# Designing a minibinder against the putative methyltransferase YcgJ

The target is YcgJ, a putative bacterial methyltransferase.

Target sequence: MKKFDKIYKYYDGAIKFFNLNKKEEIKEALKLKGDEIVLDVGGGTGRLAEFLSPESKEYYILDESEGMLSRVKKASNVFPVFGDARNLEFEDLSFDIAIMSDTIHHIKNHEKLFEEIARVLKPNGRLLILDFEKYNFKTRILRACEFFLFGKTYFMTSDEARSLTEKYFKIVDFIKKGYYYIIVGEKNV

Starting binder sequence: SEDDPLTPAERVEQRRLLRKNRVLIASLQRMLADIGAPGNTPENRALAQALIRHARRNQRYLRAMR

This is the structural model for those sequences.
């Protein structure tokens, strides 16, 4: 319905603004060496992949939206994959790195999500989470816009996300940035 | 064209968007009233107020569609 596109594009643009300035912090926290096989959970149209894949061996973008995946820019080491993060069609121990940037709050049943991420990560593999503080005013603005477009979301506080991550991973970095947080966890053998 | 009369499907979407837009405005207004909330700064309040103004323009636009 093209008559309503202006309305949808405005709120979609507002949501995307929350992520534009954070890709550098993700890159700094990951310190990719070039030999890593990376899973970008909920990677959408692959904007983070454009930034990180040059420093990765292989970069997989998992999303439940075929429409978003169809817009991923082609690169020889970038692989869009249609799927549900709570039931990954990857073998155990497939990835060196998993990234969940702006993703966790879109997924119901965080326990199953973490079980699957832990399963597909190699020993000493790392998970990076970037998401938004549940009760922060700025996050509540984001939630209102996302509810308008997509419906219900499942934000956590950084403490809740840390506690859940600690059930599966050793916390190796935990950074609070006001309305958003970054957690890096390492899988034990 | 955007000047064409709404189809029945477009009228359903118009009514849905009007309802969701009212909910959005009300949510943002309640947030502005929550003075003690973490991150309720002048800058973030200005962002919420700008979103309300834009949502009100969208309300008028949607109501004007025939």
């Amino acid at each position: 319905m093209k008559k309503f596109d202006k309305i949808y594009k405005y709120y979609d643009g507002a949501i995307k603004f929350f992520n534009l300035n954070k890709k550098e912090e993700i890159k700094e926290a990951l310190k990719l060496k070039g030999d890593e096989i990376v899973l970008d959970v909920g990677g959408g149209t692959g904007r983070l992949a454009e930034f990180l894949s040059p420093e990765s061996k292989e970069y997989y973008i998992l999303d439940e939206s075929e429409g978003m995946l169809s817009r991923v820019k082609k690169a020889s080491n970038v692989f869009p994959v249609f799927g549900d993060a709570r039931n990954l069609e990857f073998e155990d121990l497939s990835f060196d790195i998993a990234i969940m940037s702006d993703t966790i709050h879109h997924i119901k049943n965080h326990e199953k999500l973490f079980e699957e991420i832990a399963r597909v990560l190699k020993p000493n593999g790392r998970l990076l989470i970037l998401d938004f503080e549940k009760y922060n005013f700025k996050t509540r603005i984001l939630r209102a816009c996302e509810f308008f477009l997509f419906g219900k979301t499942y934000f956590m506080t950084s403490d809740e996300a840390r506690s859940l991550t600690e059930k599966y991973f050793k916390i190796v970095d935990f950074i609070k940035k006001g309305y958003y947080y970054i957690i890096v966890g390492e899988k034990n053998v | 064209s955007e000047d064409d009369p709404l189809t029945p499907a477009e009228r359903v979407e118009q009514r849905r968007l009007l309802r969701k837009n009212r909910v959005l405005i009300a949510s943002l207004q309640r947030m502005l009233a929550d003075i003690g909330a973490p991150g309720n700064t002048p800058e973030n309040r200005a962002l919420a107020q700008a979103l309300i103004r834009h949502a009100r323009r969208n309300q008028r636009y949607l109501r004007a569609m025939r």

All structures and outcomes here come from computed predictions, not from measurements of binding.

## 1. E13S

What does E13S, in the binder's first helix, do to predicted binding?

Result: It stays about level with the reference, the best design so far, which here is the starting binder. E13 touches target M1 and F4 and hydrogen bonds to target Y8. The shorter serine keeps only F4, while binder L51 and H54 gain contact with target Y11. The hydrogen bond seems dispensable, unless those gains offset its loss. The reference keeps E13.

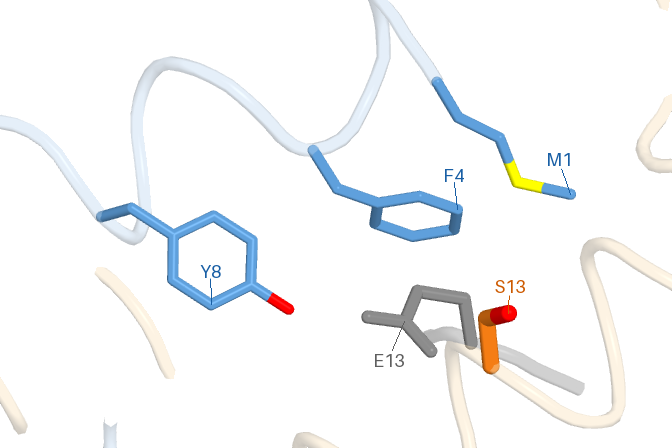
E13S beside target M1, F4 and Y8, with the old side chain gray, the new one orange and target residues blue. Only one of the repeated predictions is pictured each time, with dashes for its possible hydrogen bonds; a bond that most other predictions lack is treated as absent in the text.

## 2. K20F

How does the binder fare with an aromatic ring in helix 1, through K20F?

Result: Predicted binding is weaker. K20 lies against target F148 and hydrogen bonds to its backbone. Phenylalanine still meets F148 and adds target Y11, but its side chain cannot form that bond. This spot probably suits lysine's combination of a greasy stem and a polar tip. K20 stays.

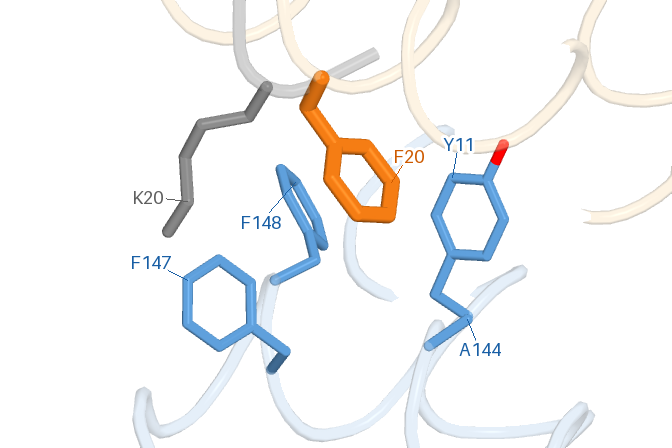
K20F with target Y11, A144, F147 and F148.

## 3. N40P

What follows from N40P, in the loop between the binder's helices?

Result: The model sees little difference. Asparagine and proline both rest against target F137. Proline restricts the backbone and lacks asparagine's amide, so this contact apparently tolerates quite different chemistry. The replacement is not carried forward.

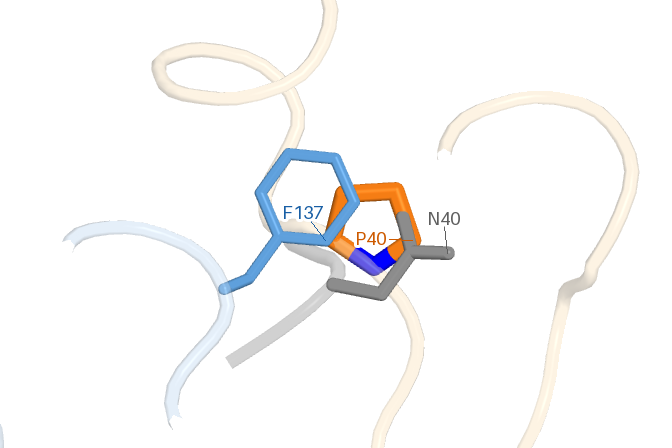
N40P next to target F137.

## 4. Q14A

Does trimming a helix 1 side chain to a methyl group, with Q14A, matter?

Result: This variant is about as likely to bind as the reference, by the model. Alanine touches target F4 just as glutamine does, suggesting that the part nearest the backbone is enough. Elsewhere, the hydrogen bond from binder N21 to target Y11 disappears without evident cost. Q14 remains.

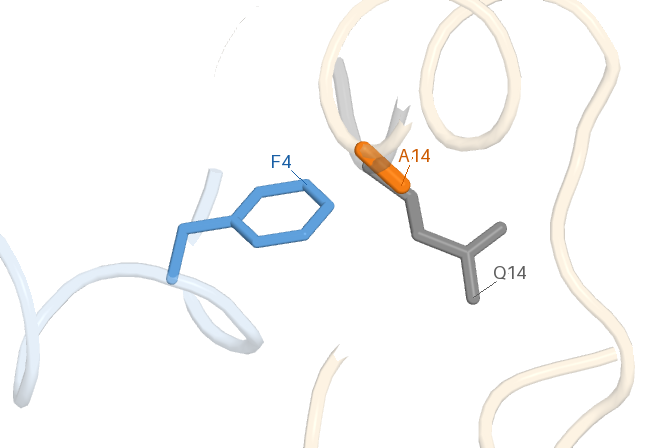
Q14A and target F4.

## 5. E2L

What happens when E2L places a hydrophobic residue in the binder's N-terminal loop?

Result: Predicted binding hardly moves. E2 only grazes target K2 and K3, whereas leucine settles against K3. Lysine's hydrocarbon stem can accommodate such a neighbor, but a contact at the end of the chain may be too peripheral to count for much. The reference is unchanged.

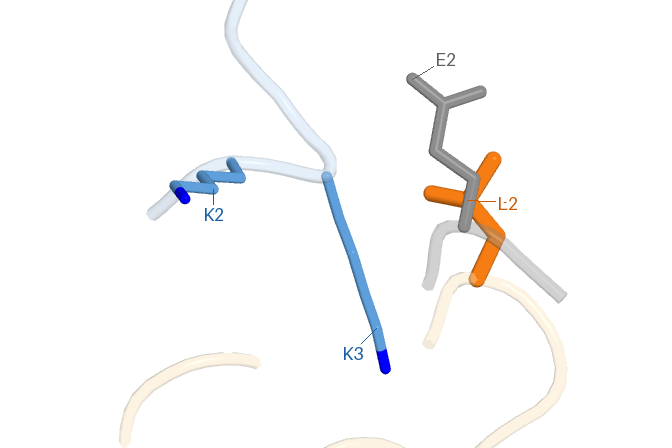
E2L near target K2 and K3.

## 6. D4E

And if D4E lengthens an acidic side chain in the same loop?

Result: There is no appreciable change in predicted binding. Both residues make a backbone hydrogen bond with target K3, and the extra methylene brings no new contact. A bond through the main chain would be expected to depend little on side-chain length. D4 is retained.

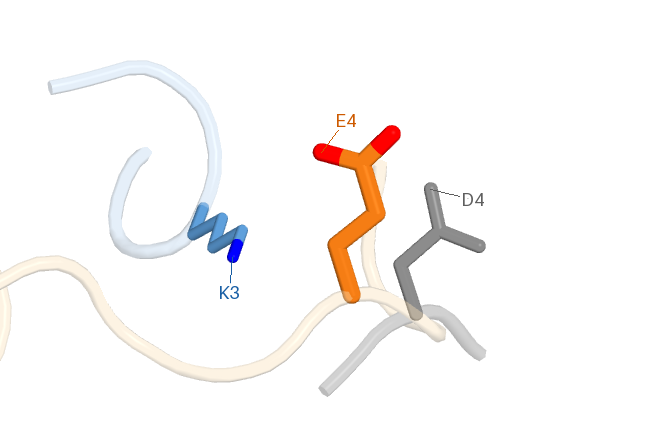
D4E alongside target K3.

## 7. H54N

How does the model respond to H54N, in the binder's second helix?

Result: The variant is more likely to bind, by the model. Histidine and asparagine both lie against target Y10, and the only reported difference is the loss of the hydrogen bond between binder N21 and target Y11. A compact amide might fit beside the tyrosine more easily than an imidazole ring, but the contacts do not explain the gain. The H54N variant becomes the reference.

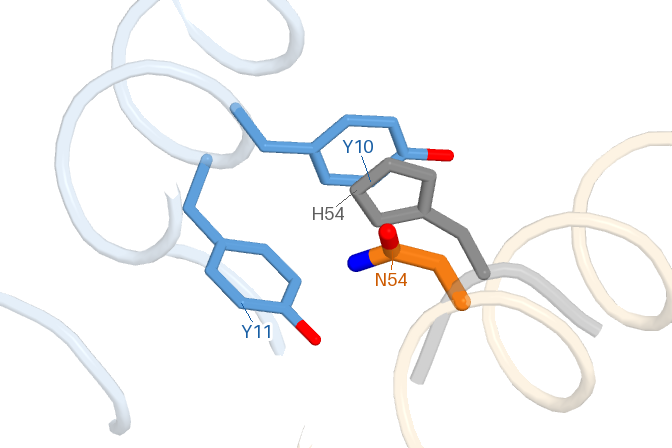
H54N with target Y10 and Y11.

## 8. L17I

Does moving a side-chain branch closer to the backbone of helix 1, with L17I, make a difference?

Result: Predicted binding is much the same. Isoleucine meets the same aromatic target residues as leucine: F4, Y8 and F148. Elsewhere, binder K20 loses a hydrogen bond to the backbone of target F147, binder N21 leaves target F148, and binder Y61 leaves target I7. Keeping an aliphatic side chain among the rings may matter more than its exact shape. The reference keeps L17.

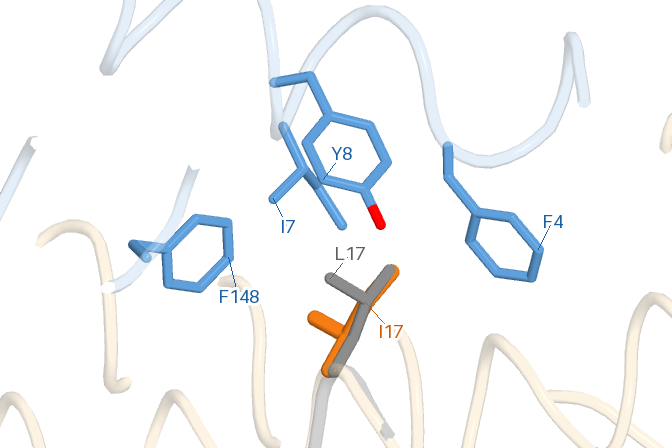
L17I among target F4, I7, Y8 and F148.

## 9. A48F

What comes of A48F, which swaps a methyl group for a benzyl group in helix 2?

Result: By the model, the binder becomes less likely to bind. A48 touches target F137, while phenylalanine meets target I141 instead. Binder M31 loses I141, and the backbone hydrogen bond between binder P38 and target F137 goes.

There are gains too: binder P5 makes a backbone hydrogen bond with target K3, binder L24 reaches target F148, and binder N58 hydrogen bonds to target Y11. A plausible reading is that the ring crowds the region around F137 and I141, shifting the binder in a way these gains cannot repay. A48 stays.

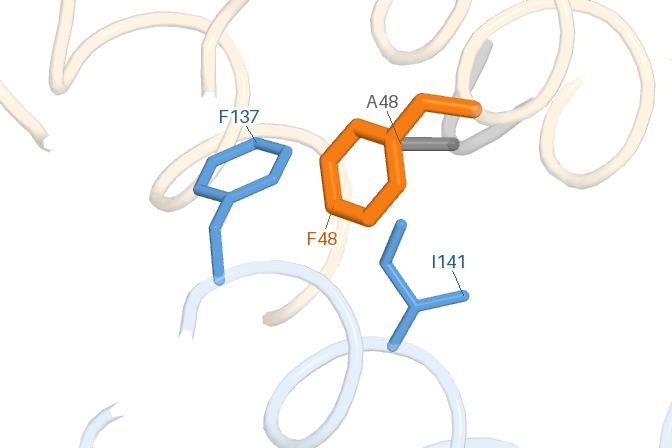
A48F with target F137 and I141.

## 10. L32I

Where does L32I, late in helix 1, leave the design?

Result: It ends up roughly even with the reference in predicted binding. L32 just brushes target F137, and isoleucine has no consistent target contact. Binder L28 gains target I141, but binder D34 loses its salt bridge to target R140. Target F137 also loses its contact with binder A48 and its backbone bond with binder P38.

That backbone bond vanishes with A48F as well, so its loss alone probably does not account for that variant's weaker prediction. L32 is kept.

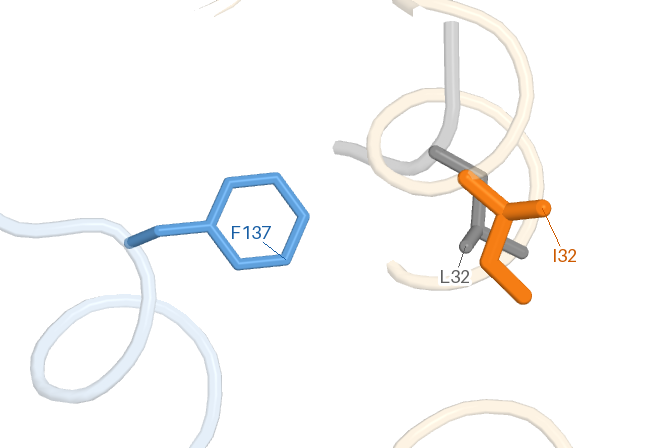
L32I near target F137.

## 11. M31V

What is the effect of M31V, a shorter, branched side chain in helix 1?

Result: Predicted binding is stronger. M31 spans target F137, R140 and I141, and valine keeps F137 and R140. Binder L28 now takes up I141, while binder V23 gains target F147 and binder L24 gains target F148. Binder K20 loses its bond to the backbone of target F147, and binder A48 loses target F137.

The smaller residue may let helix 1 settle more snugly along the target's hydrophobic surface, with its neighbors supplying the benefit. The reference now carries M31V/H54N.

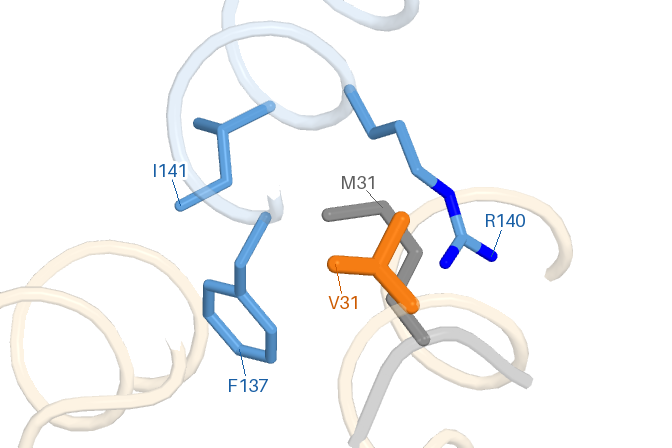
M31V against target F137, R140 and I141.

## 12. Q14R

Returning to binder position 14, what does the long, positive side chain of Q14R do?

Result: The likelihood of binding is about unchanged, by the model. Arginine touches target F4, as glutamine does, and finds no further partner. Since alanine behaves similarly, neither length nor charge seems to matter much here. Q14 remains.

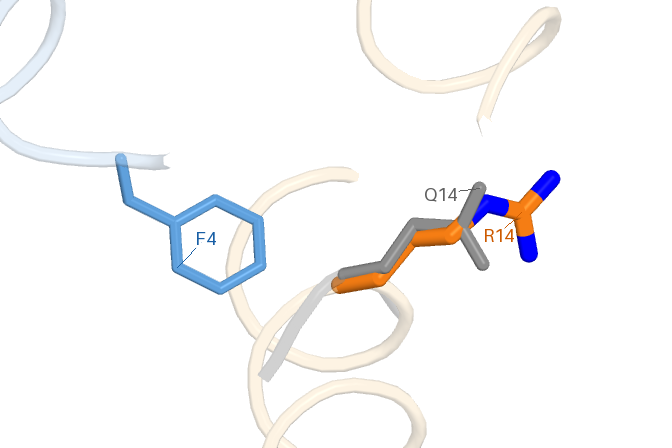
Q14R beside target F4.

## 13. R30D

Does reversing a charge in helix 1, with R30D, alter the prediction?

Result: The variant and the reference are about equal in predicted binding. Arginine and aspartate both sit at the very edge of contact with target R140. An acid could in principle attract that arginine, but no salt bridge forms, perhaps because the groups are too far apart. The reference keeps R30.

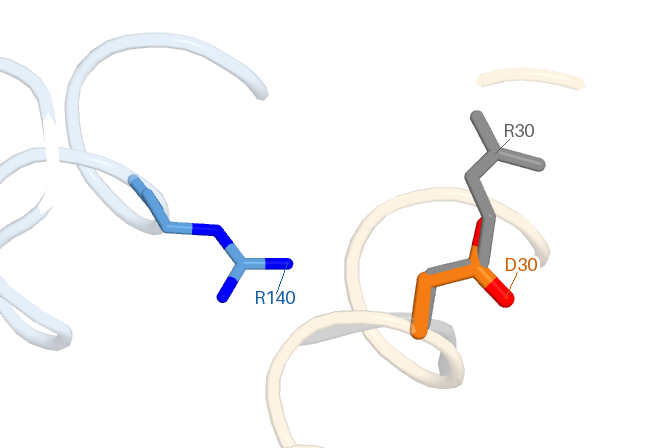
R30D near target R140.

## 14. D34E

What about D34E, which extends an acid in the loop between the binder's helices?

Result: Predicted binding holds about steady. D34 forms a salt bridge with target R140. Glutamate preserves it and also lies against the arginine. Either acid apparently reaches its partner, and the added contact brings no clear advantage. D34 stays.

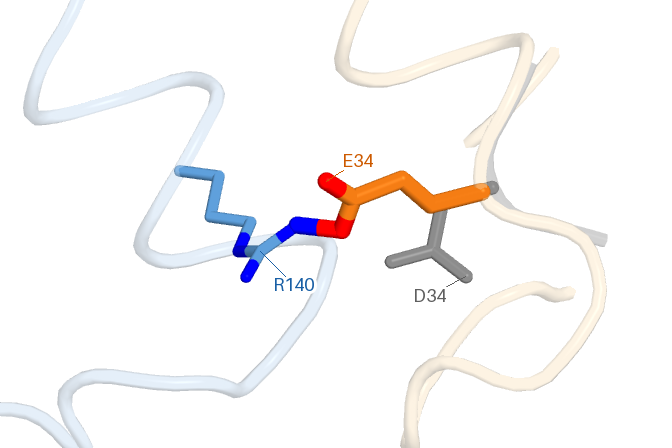
D34E with target R140.

## 15. D4Q

How does removing a negative charge from the binder's N-terminal loop, through D4Q, play out?

Result: The model finds the binder about as likely to bind as before. Glutamine keeps the backbone hydrogen bond with target K3, as aspartate and glutamate do. Although the partner is a lysine, the interaction appears not to need an acidic side chain. The replacement is not adopted.

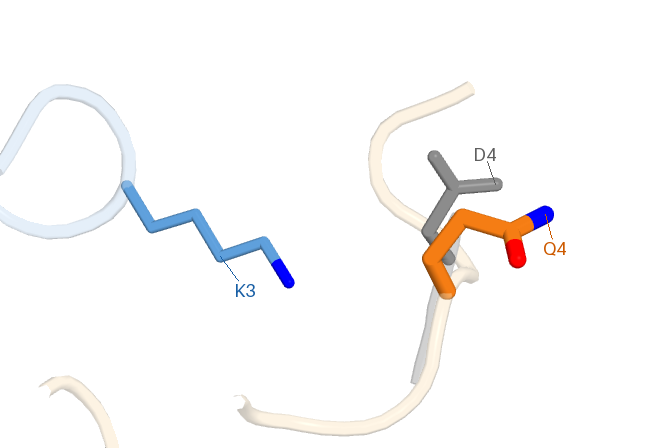
D4Q next to target K3.

## 16. P38V

What happens when P38V removes a proline from the loop linking the binder's helices?

Result: No real shift appears in predicted binding. Valine retains proline's backbone-to-backbone hydrogen bond with target F137, and binder K20 regains its bond to the backbone of target F147. The loop seems able to present its main chain without proline's rigid ring. P38 is retained.

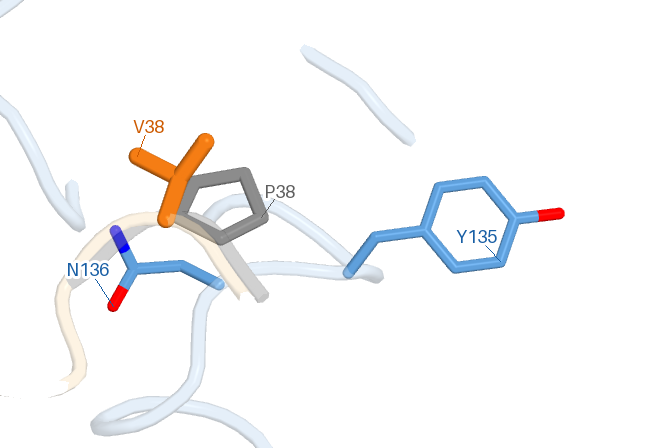
P38V with target Y135 and N136.

## The best design and what the target favors

The best design overall carries M31V/H54N. Its predicted binding is far stronger than that of the starting binder, and the model is confident in the interface.

Final binder sequence: SEDDPLTPAERVEQRRLLRKNRVLIASLQRVLADIGAPGNTPENRALAQALIRNARRNQRYLRAMR

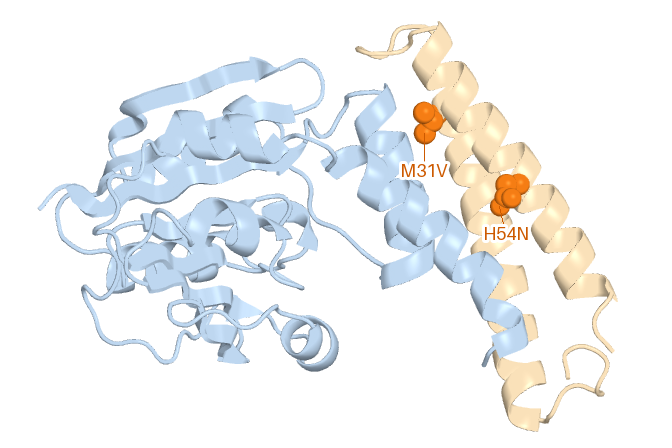
The whole final complex, with the target pale blue, the binder pale orange and the side chains that differ from the start as orange spheres.

The predictions favor aliphatic side chains along the target's largely aromatic surface. Binder L17 sits among target F4, Y8 and F148, where isoleucine also serves. Binder V23, L24 and L28 continue across target Y11, I141, A144, F147 and F148. From helix 2, binder L47 meets target F18 and I141, L51 meets Y10, Y11 and C145, and L62 meets F4 and I7. Apart from L17, these positions are not varied, so their roles are inferred from the modelled structure.

Polar groups complete the predicted interface. Binder K20 offers a hydrogen bond donor to the backbone of target F148, either acid at binder position 34 pairs with target R140, and binder E10, also untested, pairs with target K3. Binder positions 4 and 38 bond through the backbone and tolerate the replacements tried, as do positions 2, 13, 14, 30, 32 and 40.

Above all, the predictions favor compact residues at binder positions 31, 48 and 54: valine over methionine against target F137 and R140, alanine over phenylalanine near target I141, and asparagine over histidine beside target Y10. They argue against phenylalanine at binder position 20 or 48, however well a ring might seem to match this aromatic surface.